# Editing a minibinder against a DUF309 protein

The target is an archaeal DUF309 domain-containing protein.

Target sequence: MTRYLVRLENNQSHAPNDTKIMQTKIRELLGSTDKIGNLRVSTTAIEFDLFAAPSDLGRTKNLLEAKISKVITLRSLESRISTKTKREALREGIDLFNQERFWEAHEVLEEIWHPATGVDRDAIQGLILTAAALVHYQKNEKSICISILGRAREKLGTLNEFNGVDVKRLRAKIDRILKDNTPTLIRINWIKTKNAPPAR

Starting binder: MIVVKVELNDPQVVEVDGKKFVAVITKNRSGRLYVMAWPEDSNDGQSFPIDRDKDDRYPVKYGNVSFYADTKLTLFIETE

Here is the predicted structure of the unmutated complex.
Amino acid sequence: MTRYLVRLENNQSHAPNDTKIMQTKIRELLGSTDKIGNLRVSTTAIEFDLFAAPSDLGRTKNLLEAKISKVITLRSLESRISTKTKREALREGIDLFNQERFWEAHEVLEEIWHPATGVDRDAIQGLILTAAALVHYQKNEKSICISILGRAREKLGTLNEFNGVDVKRLRAKIDRILKDNTPTLIRINWIKTKNAPPAR
Amino acid sequence: MIVVKVELNDPQVVEVDGKKFVAVITKNRSGRLYVMAWPEDSNDGQSFPIDRDKDDRYPVKYGNVSFYADTKLTLFIETE
Repeated sequence: MTRYLVRLENNQSHAPNDTKIMQTKIRELLGSTDKIGNLRVSTTAIEFDLFAAPSDLGRTKNLLEAKISKVITLRSLESRISTKTKREALREGIDLFNQERFWEAHEVLEEIWHPATGVDRDAIQGLILTAAALVHYQKNEKSICISILGRAREKLGTLNEFNGVDVKRLRAKIDRILKDNTPTLIRINWIKTKNAPPAR
Repeated sequence: MIVVKVELNDPQVVEVDGKKFVAVITKNRSGRLYVMAWPEDSNDGQSFPIDRDKDDRYPVKYGNVSFYADTKLTLFIETE
């Protein structure tokens, strides 16, 4: 058995409130031999964990494409030694976040959080918690999303910038969500300097 | 308390007080071990690291049901 990340094309405009229906449909389709969990819906994809034997992936992919939608991603989540620098991992994490791939962003940022200390550790944890909160948003878990955003806000403190990330602007977006008690999708901005990537 | 020896990435269906749960021991990208569990009909998959010492158990909880694991690929499931 191996754990896979699955991303299916969201070509029927499914929303997070469809997660339970989609989970039931996919579990019935795959039967008892393949387990899925952590199903979440972004604007572009239906995403979940799949636990399956590698020999079954061809059959599983064909079933999903025949009955649900095109498979965009089917990737093994087996551990690998990372060769990424802190800067590369941060950039990848923010890019994934801004693609609504919040679970993957969370995973990438944890790689640089584990060895971090001091103020860097708090800043990275604030970013991780922001991504984790939006995973819960994609799972239709709005109250948990708000709770985790509160924790993210505490970790970000009064920080204005972290390695080119515009934390001041992120804090303001989180504060608005907490004030309104209404979660929404957000994007993380880079500081508009020579070293920051262009805003989209 | 229910104690189950498992294989990595091999989800187990367990029944506790008439409710079914799925539980699995898995790894993240860096190779750190996690326990992951959810109610059978729920999308509420929680996962916590299993970096065990005496005081740092990281249970996955659903109401009064707790899921633990150790580095020897043993699931522990208990109720309060």

Every structure and binding outcome here is predicted by computation, not measured.

## The loop at positions 9–11 and strand 4

Binder loop residue N9 rests against target M1 and T2. Would one expect N9P to bind less well than its parent, the starting design?

Result: Yes, much weaker binding is predicted. P9 keeps both contacts and adds target F51 and E78, so the contacts do not explain the loss. Proline may constrain the loop unfavorably.

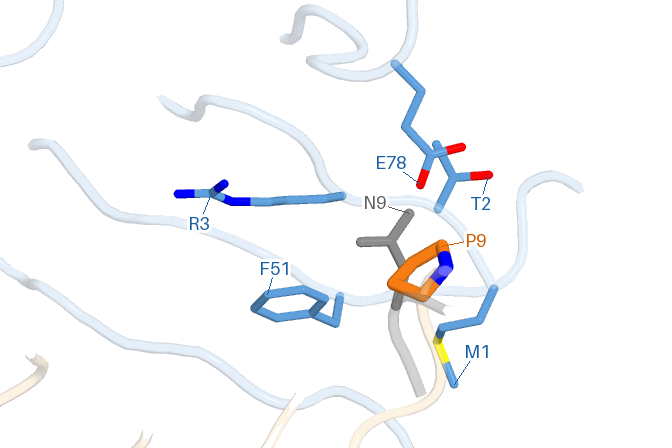
N9P beside target M1, T2, F51 and E78, with the old side chain gray, the new one orange and target residues blue. Dashes in these pictures mark polar contacts in a single prediction; a bond that most other predictions lack is treated as absent in the text.

Binder W38, on strand 4, lies against target G37. Can W38R be made without losing predicted binding?

Result: Yes, binding is expected to improve, and this candidate becomes the parent. R38 hydrogen-bonds to the backbone of target T33 and I36. Arginine is a good donor for backbone carbonyls, which probably outweighs its closeness to positive target R27.

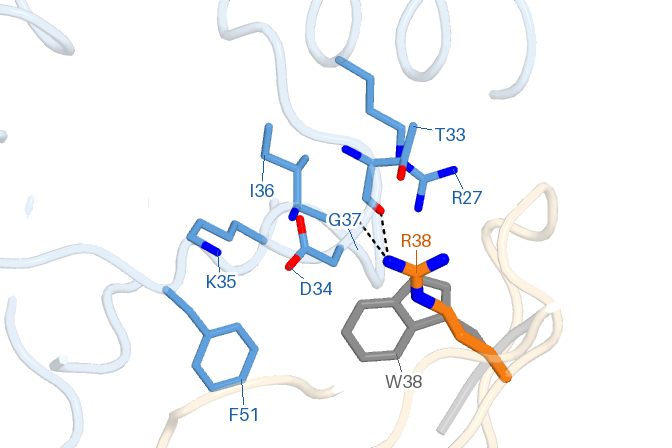
W38R with target R27, T33, I36 and G37.

Binder P11 touches target D34 and F51, while R38 bonds to the target backbone. Is P11Y with R38D positive, negative or null for affinity?

Result: Strongly negative, by prediction. The candidate cannot be placed reliably on the target. Aspartate cannot donate arginine's hydrogen bonds, and tyrosine may crowd the loop, but neither edit is tested alone.

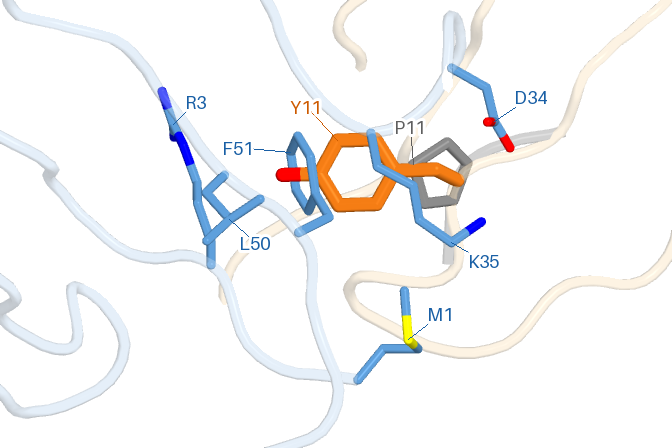
P11Y laid onto the parent's pose, near target D34, K35 and F51.

Binder M36, on strand 4, only grazes target R3 and D49. Should M36W be expected to weaken binding?

Result: Yes, weaker binding is anticipated. W36 meets target N38, D49 and F51, but binder N43 loses its packing and hydrogen bond with target N38. The bulky ring may displace that neighboring loop.

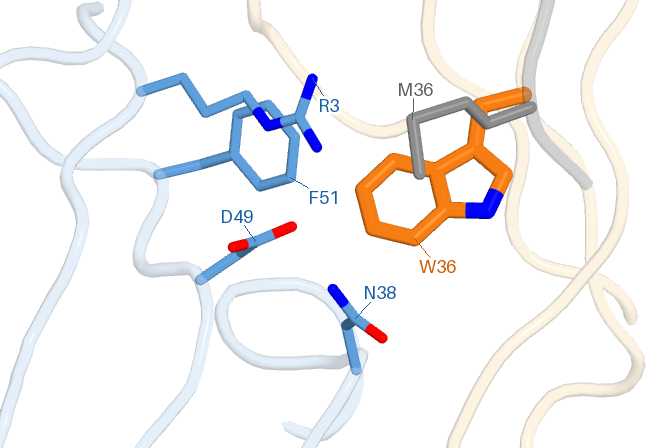
M36W among target R3, N38, D49 and F51.

Binder loop residue D10 contacts target M1. Can D10E be introduced at no predicted cost?

Result: Yes, modelled binding holds about steady, and the parent stays. E10 still touches target M1, suggesting that the longer acid changes little here.

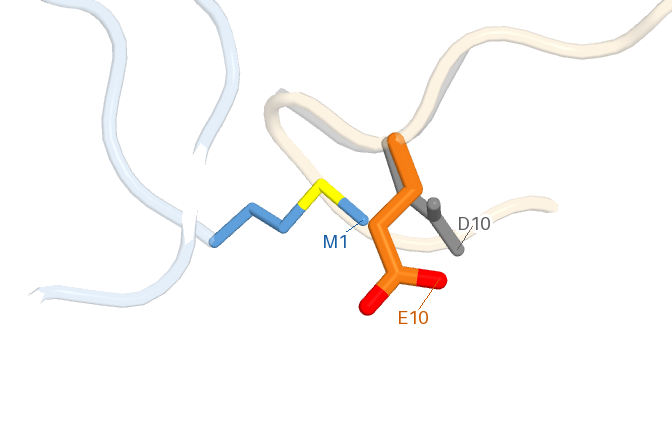
D10E next to target M1.

## The face of the binder's sheet

Binder T26, on strand 3, brushes target R3 and F51, while binder F48, on strand 5, has no consistent target contact. How does T26V with F48A rate for affinity?

Result: Positive, by prediction, and both edits carry forward. V26 settles against target F51, while A48 stays off the interface. Swapping a hydroxyl for a methyl plausibly suits the aromatic ring, though F48A may contribute indirectly.

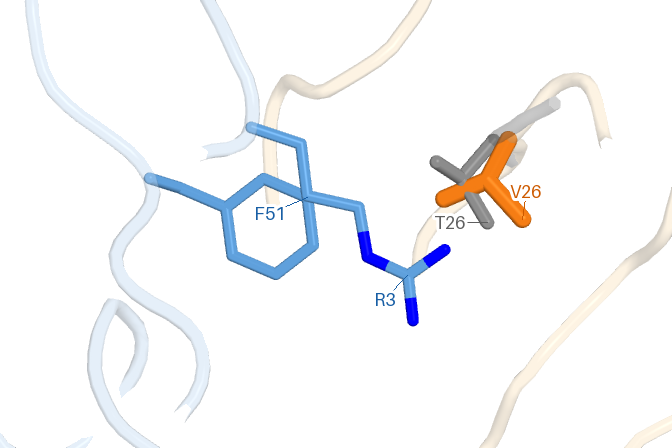
T26V with target R3 and F51.

Binder F21, on strand 3, makes no lasting target contact, while R38 bonds to target T33 and I36. Would one expect F21Y with R38W to bind less well than the parent?

Result: Yes, far weaker binding is predicted. Y21 gains no steady contact. W38 lies against target I36, G37 and F51 without the backbone hydrogen bonds, whose loss is a likely cause.

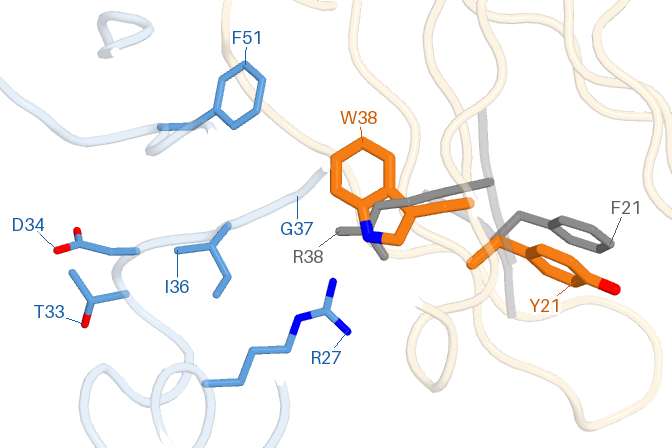
R38W and F21Y, with target T33, I36, G37 and F51.

Can R38W alone, replacing the same partner of target T33 and I36, be made without losing predicted binding?

Result: No, computed binding drops sharply, so F21Y is not needed for a large loss. W38 touches only target G37, and binder P11 and V13 lose target D34. Arginine's hydrogen bonds seem to hold this target loop against the sheet.

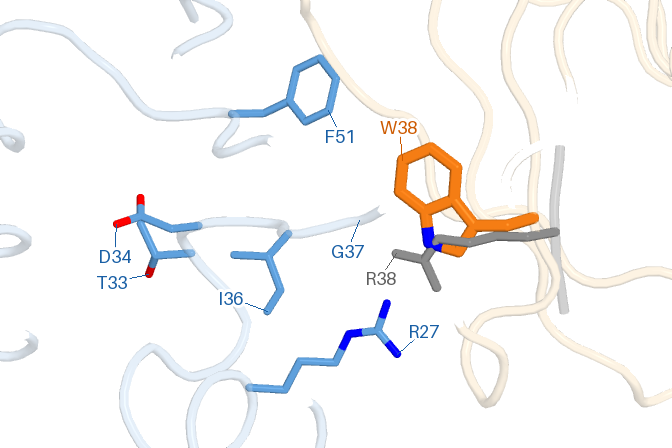
R38W beside target T33, D34, I36 and G37.

On binder strand 3, V22 contacts target D34 and V24 contacts target F51. Is V22K with V24L positive, negative or null?

Result: Strongly negative for predicted affinity, with no reliable bound arrangement. Lysine might seem a natural partner for target D34, but either longer side chain may overfill a close fit. Replacing valines could also destabilize the strand.

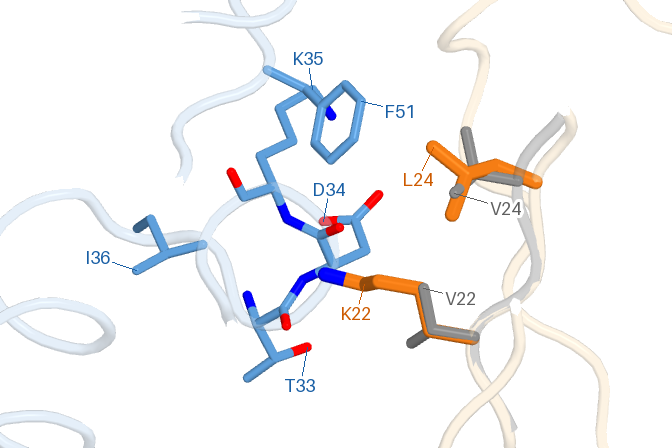
V22K and V24L laid onto the parent's pose, near target D34 and F51.

## Charged positions around the interface

Binder loop residue E40 touches and hydrogen-bonds to target T33, and binder D44 skims target K139. Should E40T with D44F be expected to weaken binding?

Result: Yes, weaker binding is anticipated. T40 only grazes target R27, while F44 reaches target H136, E141 and I144. That packing may not repay disturbing the loop, where binder D41 loses its backbone hydrogen bond to target Q23.

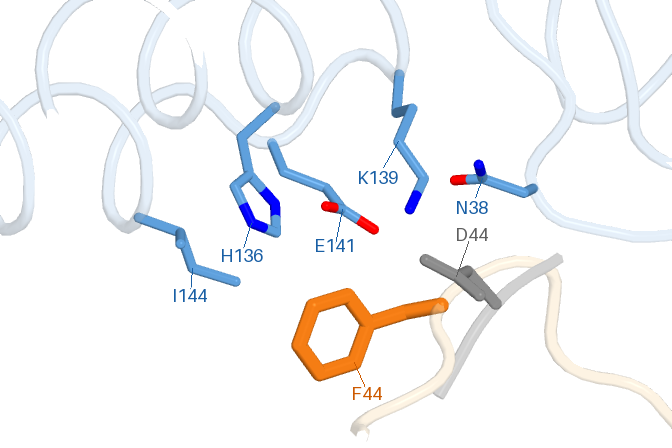
D44F with target H136, K139, E141 and I144.

Binder loop residue R29 forms a salt bridge with target E111, close to positive target R75 and K84. Can R29E be introduced at no predicted cost?

Result: No, modelled binding falls steeply, and no dependable complex emerges. Reversing the charge probably turns attraction to target E111 into repulsion, which the nearby positive residues do not offset.

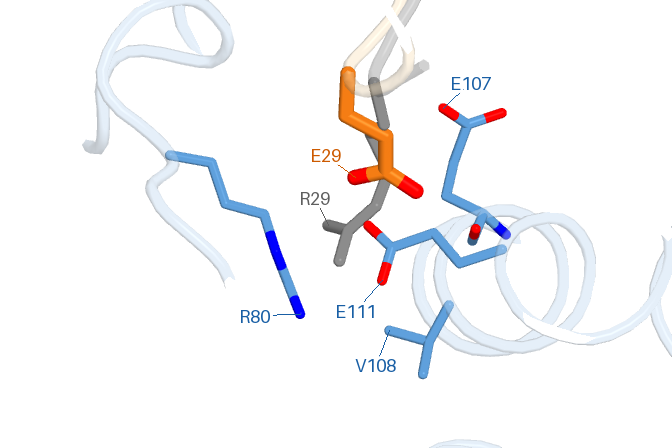
R29E laid onto the parent's pose, near target R80, E107 and E111.

Binder R38 bonds to the target backbone near target R27, and binder D44 scarcely reaches target K139. How does R38E with D44L rate for affinity?

Result: Negative, by prediction. E38 forms a salt bridge with target R27, while L44 touches target G37 and F51 and pairs backbones with target N38. These gains apparently fail to replace arginine's hydrogen bonds and those from binder D41 and N43 to target Q23. The edits' separate effects are unknown.

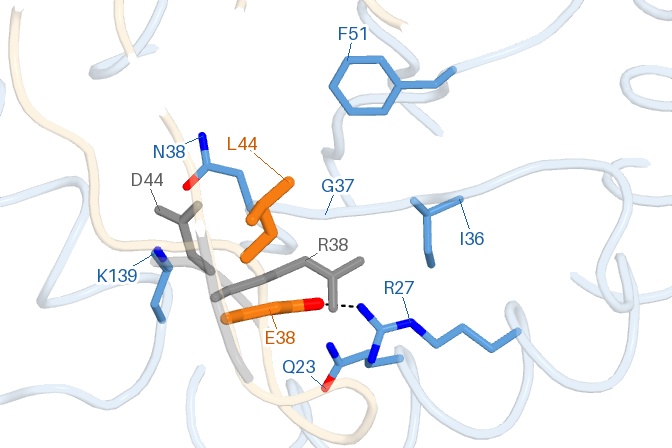
R38E and D44L with target R27, G37, N38 and F51.

Binder loop residue N64 has no steady target contact, while R38 engages target T33 and I36. Would one expect R38W with N64D to bind less well than the parent?

Result: Yes, weaker binding is predicted. W38 again trades the backbone hydrogen bonds for contact with target G37. The loss is milder than with R38W alone, so N64D may compensate, but D64 makes no contact that explains how.

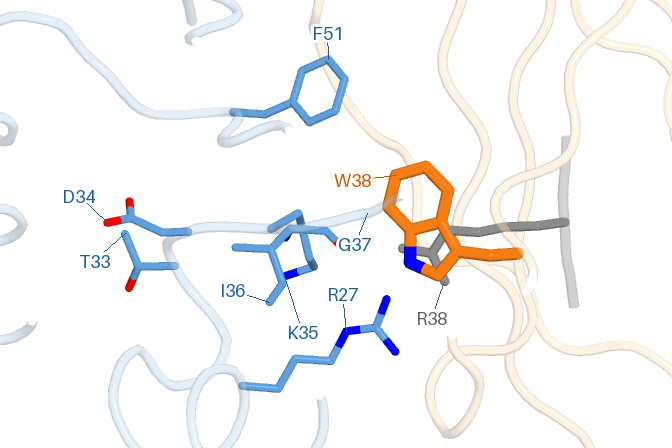
R38W near target T33, K35, I36 and G37.

## The loop after strand 4

Binder E40 hydrogen-bonds to target T33, and binder G45 has no regular target partner. Can E40A with G45N be made without losing predicted binding?

Result: Yes, binding is expected to improve, and both edits join the parent. A40 only brushes target R27 and T33, N45 rests on target N38, and binder N43 gains a backbone hydrogen bond to target K139. The loop may sit better, though neither edit can be credited alone.

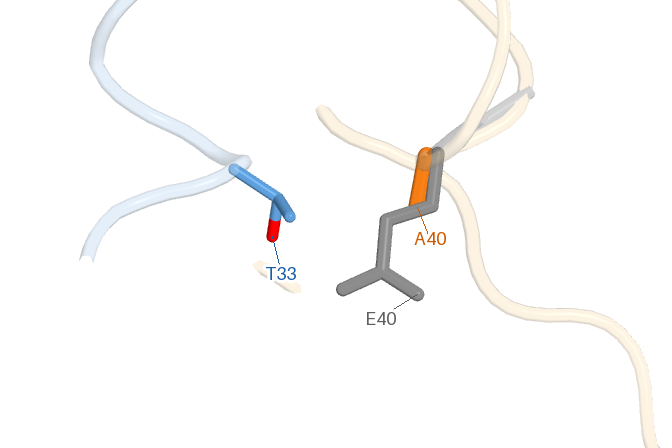
E40A beside target T33.

Binder N43 hydrogen-bonds to target Q23, N38, L39 and K139, while N45 touches target N38. Is N43G with N45E positive, negative or null?

Result: Strongly negative for predicted affinity. G43 keeps only glancing contacts. E45 still touches target N38 but brings negative charge near target D49. Both the lost hydrogen bonds and the repulsion could contribute.

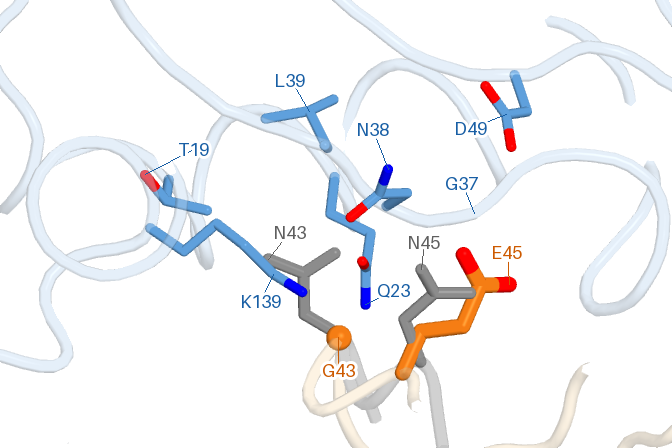
N43G and N45E with target Q23, N38, L39, D49 and K139.

## What the target wants from a binder

The best design carries T26V, W38R, E40A, G45N and F48A. It is predicted to bind far better than the start, with a confidently modelled interface.

Final binder: MIVVKVELNDPQVVEVDGKKFVAVIVKNRSGRLYVMARPADSNDNQSAPIDRDKDDRYPVKYGNVSFYADTKLTLFIETE

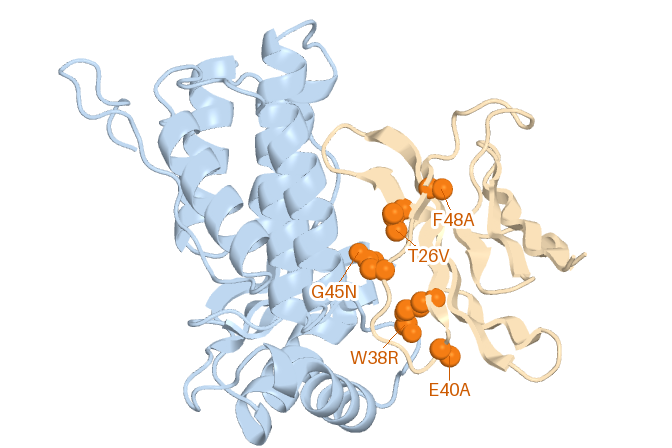
The final complex, with the target pale blue, the binder pale orange and side chains changed from the start as orange spheres.

The predictions favor arginine at binder position 38, donating hydrogen bonds to the backbone of target T33 and I36. This is the best-supported preference, because the exchange with tryptophan is isolated in both directions. They also favor arginine at 29, which forms salt bridges with target E92 and E111 in the final model.

Around target D34 and F51, they favor compact nonpolar side chains: binder P11, V13, V22, V24 and V26. In the loop after strand 4, they favor neutral amides, with N43 bonding to the backbone of target N38 and L39 and N45 alongside. These preferences rest on paired edits or contacts alone, so they are less certain.

The predictions disfavor proline at binder position 9, tryptophan at 36 or 38, and glutamate at 29. Paired edits also caution against acids at 38 or 45, glycine at 43, longer side chains at 11, 22 or 24, and large hydrophobic ones at 44. Added packing repeatedly accompanies weaker predicted binding when existing hydrogen bonds are lost.